# Mutating a nanobody against a Streptomyces DUF4192 family protein

Target, a DUF4192 family protein from Streptomyces: MVSSEIILGLQDPQTRDAALSTGEGDDLPYERQLWGNLARRCVPPHTDKAPPLLTLLGWAAWRQGDTTTASHAFTDALDIYPGYTLAGLLLGEIRTECDPASILEVFRDEAARFTASRADLDTL

Starting nanobody, numbered sequentially along the chain: QVQLQESGGGLVQAGGSLRLSCAASGNISKSFSMGWYRQAPGKEREFVAAIGWRGYTNYADSVKGRFTISRDNAKNTVYLQMNSLKPEDTAVYYCASGFNRYWGQGTQVTVSS

Folding the sequences together gives this model.
Amino acid sequence: MVSSEIILGLQDPQTRDAALSTGEGDDLPYERQLWGNLARRCVPPHTDKAPPLLTLLGWAAWRQGDTTTASHAFTDALDIYPGYTLAGLLLGEIRTECDPASILEVFRDEAARFTASRADLDTL
Amino acid sequence: QVQLQESGGGLVQAGGSLRLSCAASGNISKSFSMGWYRQAPGKEREFVAAIGWRGYTNYADSVKGRFTISRDNAKNTVYLQMNSLKPEDTAVYYCASGFNRYWGQGTQVTVSS
Repeated sequence: MVSSEIILGLQDPQTRDAALSTGEGDDLPYERQLWGNLARRCVPPHTDKAPPLLTLLGWAAWRQGDTTTASHAFTDALDIYPGYTLAGLLLGEIRTECDPASILEVFRDEAARFTASRADLDTL
Repeated sequence: QVQLQESGGGLVQAGGSLRLSCAASGNISKSFSMGWYRQAPGKEREFVAAIGWRGYTNYADSVKGRFTISRDNAKNTVYLQMNSLKPEDTAVYYCASGFNRYWGQGTQVTVSS
């Protein structure tokens, strides 16, 4: 899958939200490098594609305890698009010292509800 | 059931002060902040201020230096002290918590010139 296809797919909120709920401890360094590399490829005139990638980068970094990288990534996303709600929420919670495990539970609960809702439509 | 209940809104002249309260009941993880958003007619809801369990705060630039958020953990209550009020602070103020999963019904703040 080419980088542009991944970047464009992550503009879709459902695809982005699925990515937020994934990744266990050993995967987080790979995810940070992946999201960081993809975000750096969002150069003019495609800078506006970066906020989802920066948010995923910041989220992965925060889950590893790197609050400095996380805060910078969320701030960078908001500098590009001040209305990017998810980065604003995450930045707010990191500033008030929320435990990211509590937020991960929210992301995983929402992902599970979405999957169950679609499975209900497919049940025979 | 999580419930958030705002109080303390009202009408005040520009330069005046108001204090909002938000009392939480039910089971919200303590790690989440509690805070305030506001929405003026015809505008998008915007962040105002939030405070974590340990007292760390976050403010919107438009209210820094004028608004102070505080909390009483024993009462599960958060307060917003609003000083030097301006007509552009006129809005419905909503309390929110739980990564914005829970919202109060709102309290009207009107600042007359």

No experimental measurements were used; all structures and binding effects are computational predictions.

## Design 1: G52->W and N100->L

The starting nanobody was the first baseline, the best design so far. Its G52 in CDR2 grazed target T96, and N100 in CDR3 rested on target L89. Enlarging both was computed to be strongly unfavorable, so neither mutation was kept. No reliable complex emerged, leaving the cause unclear.

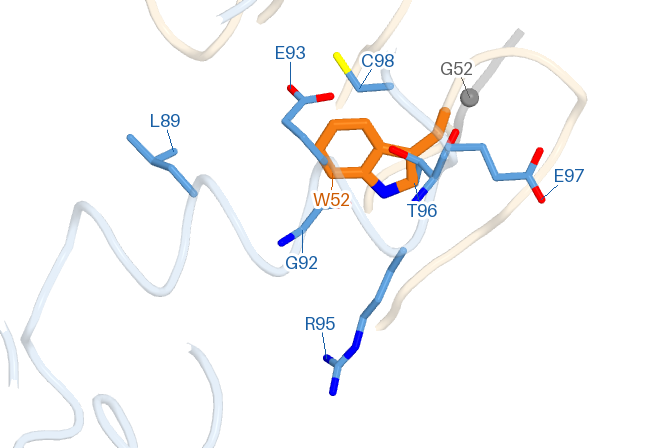
G52->W overlaid on the baseline pose near target L89, E93 and T96, with the old side chain gray, the new one orange and target residues blue. The close-ups each come from a single predicted structure, whose polar contacts are dashed; the description keeps to bonds found in a majority of the models.

## Design 2: G52->E, Y56->W and N100->P

Alongside G52 and N100, this design changed CDR2's Y56, which touched target T96 and hydrogen-bonded to E97. The combination was computed to be highly unfavorable, with no dependable placement. Glutamate may have been repelled by the acidic target E93 and E97, and proline may have strained CDR3.

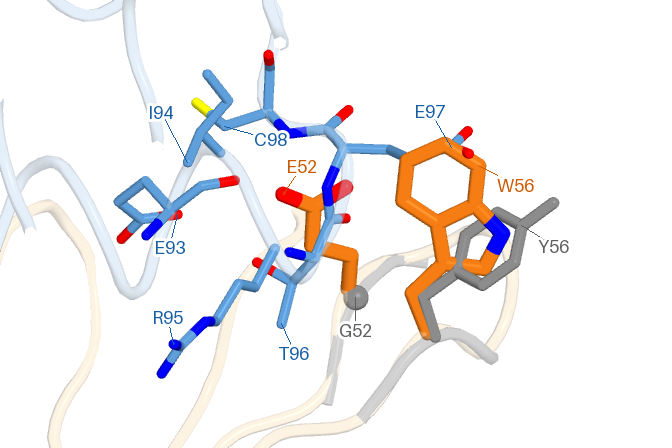
Y56->W and G52->E overlaid on the baseline pose near target E93, T96 and E97.

## Design 3: S31->K and F32->Q

In CDR1, S31 touched target C98 and D99 and hydrogen-bonded to S102, while F32 covered C98, S102, I103 and V106. Computation rated the pair very unfavorable and left the binding mode unresolved. Flexible glutamine may have covered this largely nonpolar patch less well than a ring.

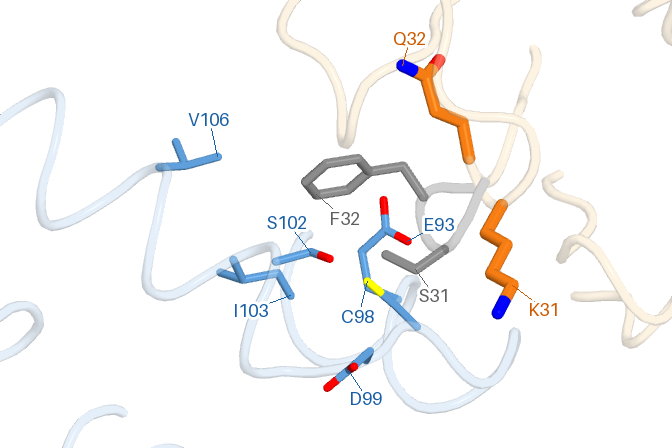
F32->Q and S31->K overlaid on the baseline pose near target C98, S102 and V106.

## Design 4: S31->Y and R54->T

S31 had its hydrogen bond to target S102, and R54 in CDR2 formed a salt bridge with target E97. Replacing both was computed to be strongly unfavorable. The complex was uncertain, but threonine could not supply the charge pairing, and tyrosine may have crowded the serine's site.

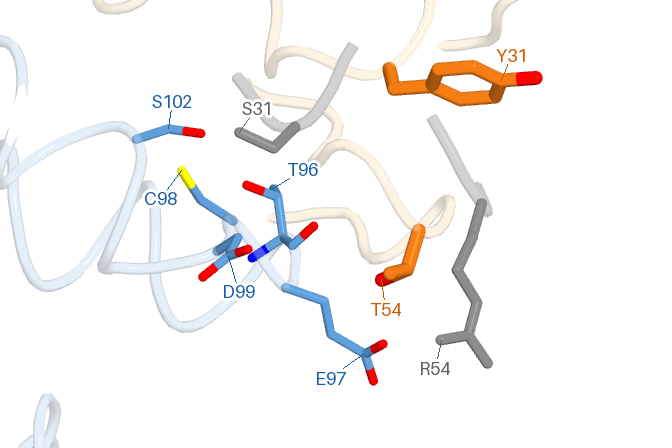
S31->Y and R54->T overlaid on the baseline pose near target E97, D99 and S102.

## Design 5: I51->A, N58->K and F99->W

In CDR2, I51 skimmed target T96 and N58 touched R95. CDR3's F99 nestled among target L86, L89, L90, E93, I103 and F107. The computed effect was severely unfavorable, and no trustworthy structure resulted. Tryptophan may have overfilled this pocket, or lysine may have repelled target R95.

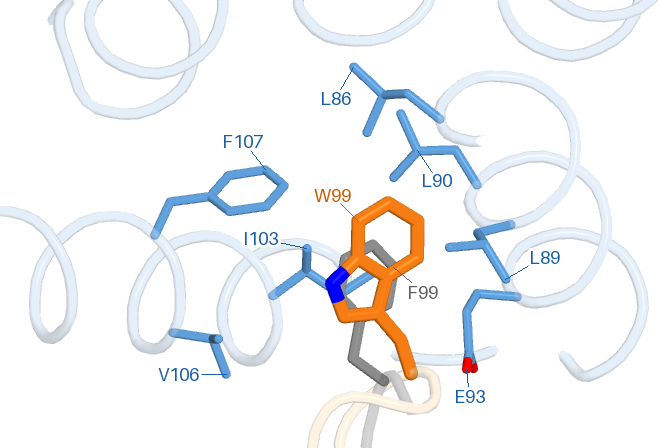
F99->W among target L86, L89, L90, I103 and F107.

## Design 6: F32->Q and F99->Y

Both phenylalanines lay against nonpolar target surface, sharing I103. These mutations were computed to be very unfavorable and gave no credible complex. Each added polar atoms, which are costly to bury without hydrogen-bond partners.

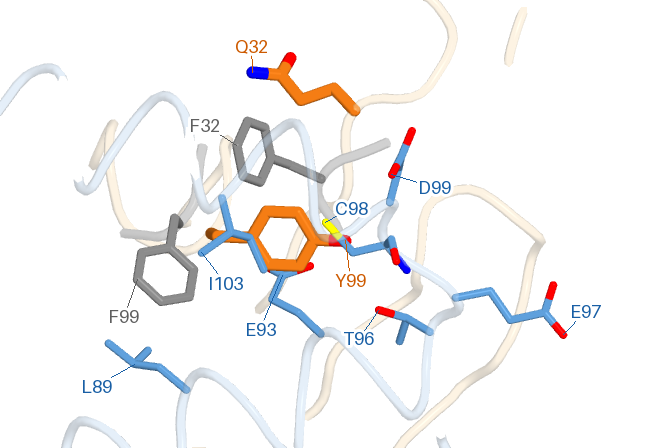
F99->Y and F32->Q overlaid on the baseline pose near target L89, E93 and I103.

## Design 7: F32->Y, R54->L and Y56->R

F32 covered the patch around target I103, while R54 and Y56 both engaged target E97. Together the mutations proved strongly unfavorable in the computation, with the nanobody's position undetermined. Moving arginine from 54 to 56 may have traded a salt bridge for repulsion from target R95.

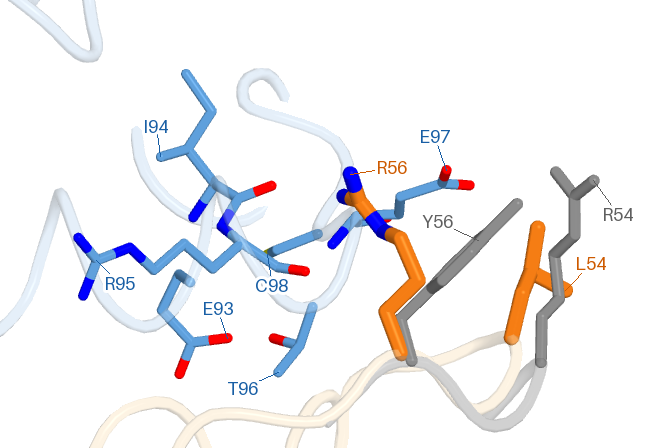
Y56->R and R54->L overlaid on the baseline pose near target R95, T96 and E97.

## Design 8: N58->D and F99->Q

N58 lay against target R95, and F99 occupied the leucine-rich pocket. This design was computed to be highly unfavorable and could not be placed reliably. Any attraction between aspartate and R95 was probably outweighed by putting a polar amide in the pocket.

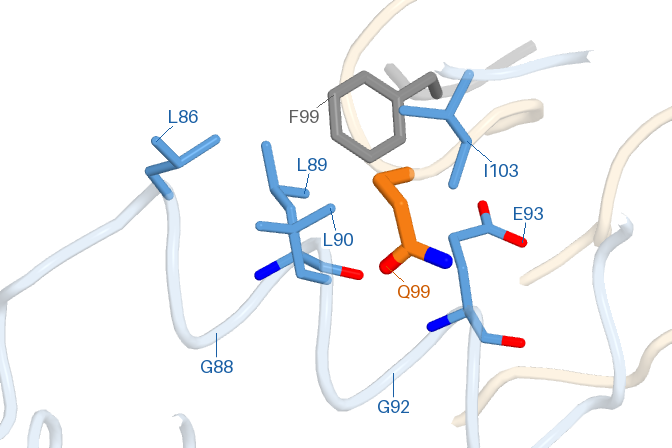
F99->Q overlaid on the baseline pose near target L86, L89, L90 and I103.

## Design 9: S29->H and I51->D

S29 in CDR1 only brushed target S102, as I51 did target T96. The pair came out strongly unfavorable in the prediction, without a settled binding mode. Such faint contacts did not explain it. This isoleucine usually points into a nanobody's core, so aspartate may have disturbed the fold.

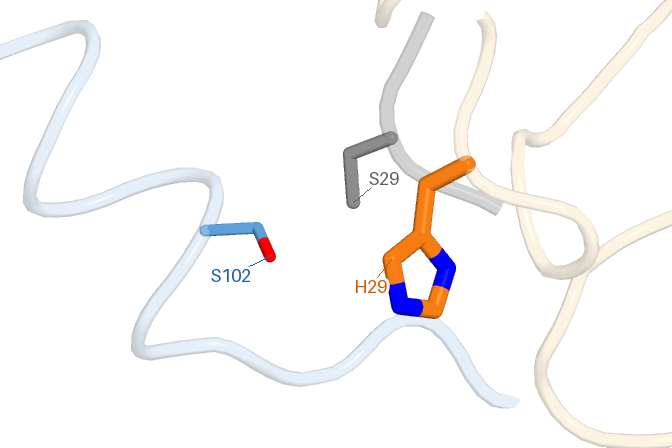
S29->H overlaid on the baseline pose near target S102.

## Design 10: S33->D and N100->K

S33 in CDR1 hydrogen-bonded to target E93 through both backbone and side chain and touched T96; N100 met target L89. The mutations were computed to be very unfavorable. In a shifted pose, K100 hydrogen-bonded to target T85, but S31 lost its bond to target S102. D33 touched target L89 and kept the backbone bond, yet brought its negative charge close to E93, a likely source of repulsion.

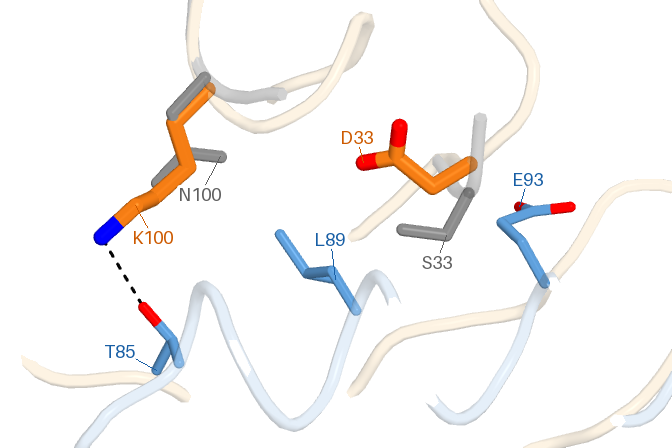
S33->D and N100->K near target T85, L89 and E93, with the old binder overlaid on the new pose.

## Design 11: S31->P and F99->A

S31 bonded to target S102, and F99 filled the pocket beside target I103 and F107. The computed outcome was severely unfavorable, with no convincing complex. Alanine would leave the pocket mostly empty, while proline would remove the hydroxyl and stiffen CDR1.

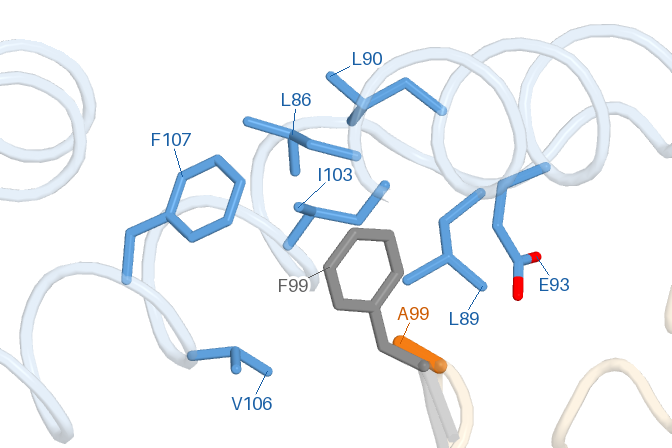
F99->A overlaid on the baseline pose near target L86, L90, I103 and F107.

## Design 12: F32->H and W53->K

F32 lay across target C98, S102, I103 and V106, whereas W53 in CDR2 made no lasting target contact. The pair was computed to be favorable and became the baseline.

The pose shifted. H32 still touched target I103 and V106 but also hydrogen-bonded to E93 and S102, and K53 made a backbone hydrogen bond to E93. Binder K30 reached target E105 and D109, and framework Y37 met target T85, while S31's hydrogen bond and S33's backbone bond were lost. Histidine may have suited this mixed surface by combining a ring with polar nitrogens, and lysine may have complemented the nearby acids. Neither was tested alone.

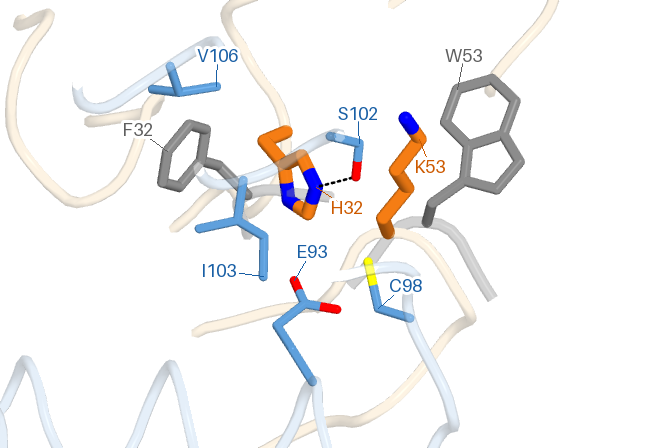
F32->H and W53->K near target E93, S102 and I103, with the old binder overlaid on the new pose.

## Design 13: H32->F and F99->I

H32 now bonded to target E93 and S102, while F99 remained in its pocket. Changing both was computed to be strongly unfavorable, and the complex became uncertain. Phenylalanine could not make histidine's hydrogen bonds, and branched isoleucine may have fitted the pocket less well than a flat ring.

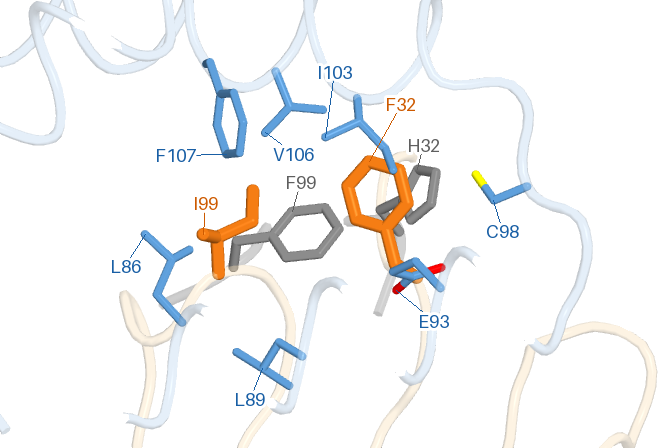
F99->I and H32->F near target L89, E93, I103 and F107.

## Design 14: H32->F and S33->K

Next to H32 and its bonds to target E93 and S102, S33 only grazed target L89 and E93. Computation found these mutations highly unfavorable and yielded no dependable structure. Although lysine could attract E93, it may have lacked room, and histidine's polar groups were again missing.

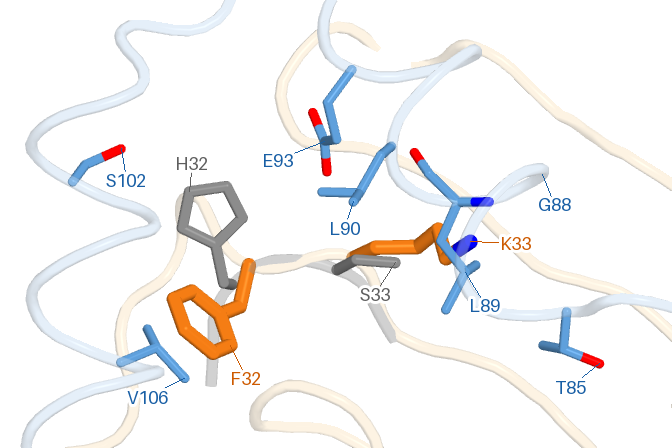
H32->F and S33->K overlaid on the baseline pose near target L89, E93 and S102.

## Design 15: Y56->F and F99->W

Y56 rested on target G92 and T96 in this baseline, and F99 sat among target L86, L90 and F107. The design was computed to be very unfavorable, with no reliable placement. Since Y56 lost only a hydroxyl that had no target partner, the bulkier ring at 99 seemed the likelier cause.

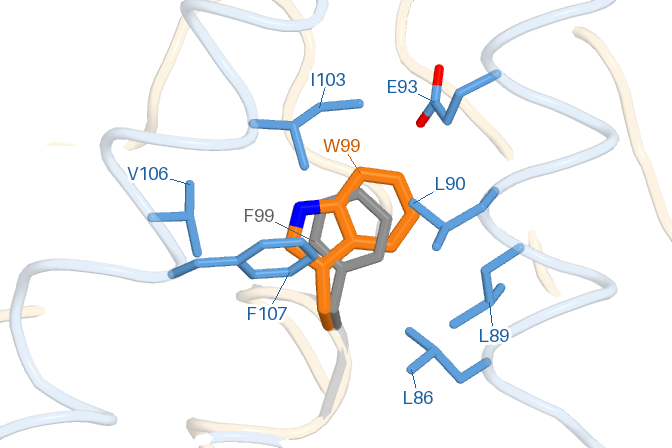
F99->W overlaid on the baseline pose near target L86, L90, I103 and F107.

## Design 16: G52->W, R54->K and Y56->W

G52 skimmed target E93. R54 touched target T96 and C98 and hydrogen-bonded to T96's backbone, while Y56 met target G92 and T96. The computed effect was favorable, and all three mutations entered the baseline.

W52 spread over target L89, G92, E93 and T96 and hydrogen-bonded to L89's backbone. K54 formed a salt bridge with target E97, and W56 extended its contact to R95. S33 regained its bonds to target E93, though H32 lost its own and K30 left target E105 and D109. Target G92, having no side chain, probably offered a flat stretch of helix for the rings, but the individual contributions were not separated.

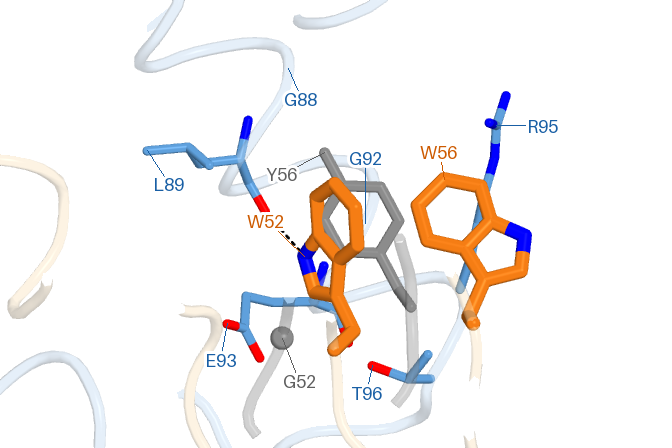
Y56->W and G52->W near target L89, G92, R95 and T96.

## Design 17: G98->V and Y102->N

In CDR3, G98 brushed target V106, and Y102 lightly met target E110 and R113. Both mutations together were computed to be strongly unfavorable, leaving the binding mode unresolved. The old contacts offered little explanation, although valine may have distorted the loop that presents F99.

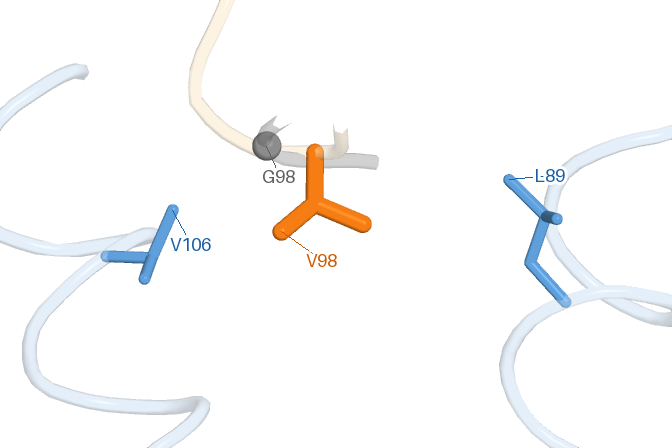
G98->V overlaid on the baseline pose near target L89 and V106.

## Design 18: W56->Y and N100->L

W56 covered target G92, R95 and T96, while N100 only skimmed target T85 and L89. This pair was computed to be favorable and was carried forward.

Y56 kept the ring contacts and added a hydrogen bond to target R95. L100 settled against target T85, L86, L89 and L124, a mostly nonpolar surface that plausibly suited leucine better than asparagine. Framework E44, R45 and W103 gained contacts with target T123, L124 and L121, respectively, although F99 lost touch with target L89. W52 and L100, strongly unfavorable together in design 1, now coexisted, suggesting that they depended on the mutations at 32, 53 or 54.

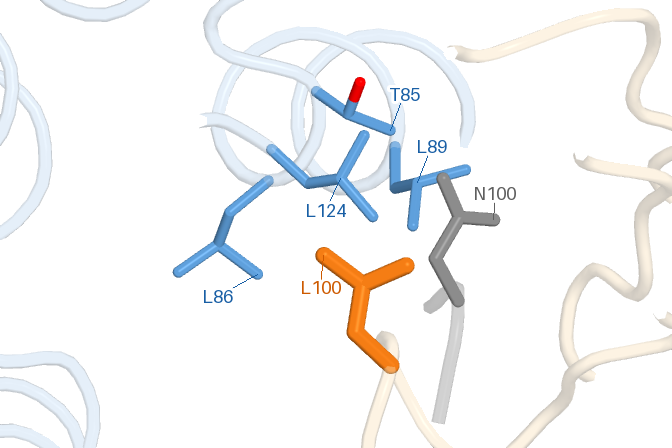
N100->L among target T85, L86, L89 and L124.

## Design 19: W52->Y, K53->W and L100->N

W52 lay along the target helix and bonded to L89's backbone, K53 touched target T96, and L100 covered the patch around target L86 and L124. Computation rated the combination highly unfavorable, and the baseline stood.

The pose moved. Y52 bonded to the backbone of target G88 and no longer reached T96, while W53 and N100 made only glancing contacts. H32 lost its bond to target S102, and framework Y37 and E44 left target L124 and T123. A new salt bridge from K30 to target D109 apparently could not offset the thinner packing.

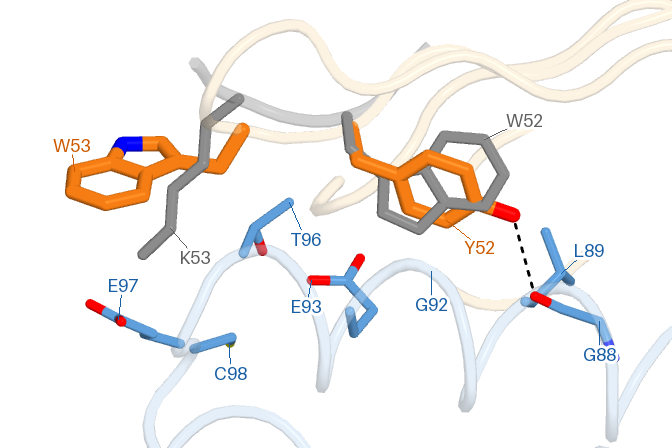
W52->Y and K53->W near target G88, L89, E93 and T96.

## What the predictions favor against this target

The best nanobody was design 18, carrying F32->H, G52->W, W53->K, R54->K and N100->L. It was computed to be far more favorable than the start, with a confidently predicted interface.

Final sequence: QVQLQESGGGLVQAGGSLRLSCAASGNISKSHSMGWYRQAPGKEREFVAAIWKKGYTNYADSVKGRFTISRDNAKNTVYLQMNSLKPEDTAVYYCASGFLRYWGQGTQVTVSS

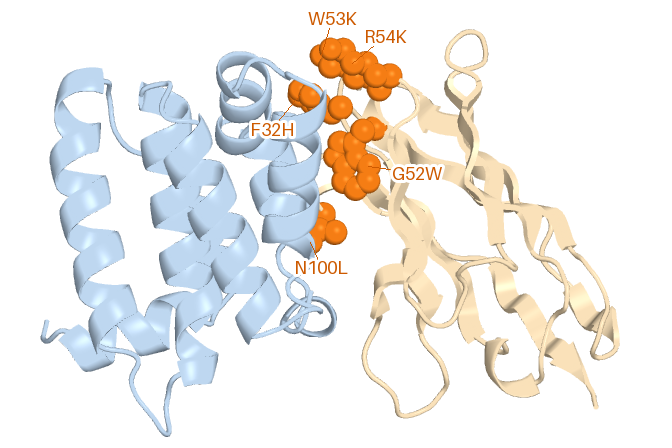
The final complex, with the target pale blue, the binder pale orange and side chains that differ from the start as orange spheres.

The predictions favored a nonpolar center in CDR3: phenylalanine at 99 against target L90, I103 and F107, and leucine at 100 against L86, L89 and L124. In CDR2 they favored rings able to hydrogen-bond, with W52 and Y56 lying along the target helix from L89 to T96, and a positive side chain at 54 for target E97. K53 touched target T96. In CDR1, H32 bonded to target S102 and the small, neutral S33 to E93.

Unmutated residues broadened the modelled interface. R101 and R45 formed salt bridges with target D17 and D120, respectively, Y102 bonded to target D109, and Y37, E44 and W103 met the target's C-terminal end.

The predictions argued against replacing F99, placing acids near target E93, removing the charge at 54, or putting glutamine at 32. Every design changed several residues, so these preferences remained inferences, and a mutation that fared poorly in one background could still belong in a better one.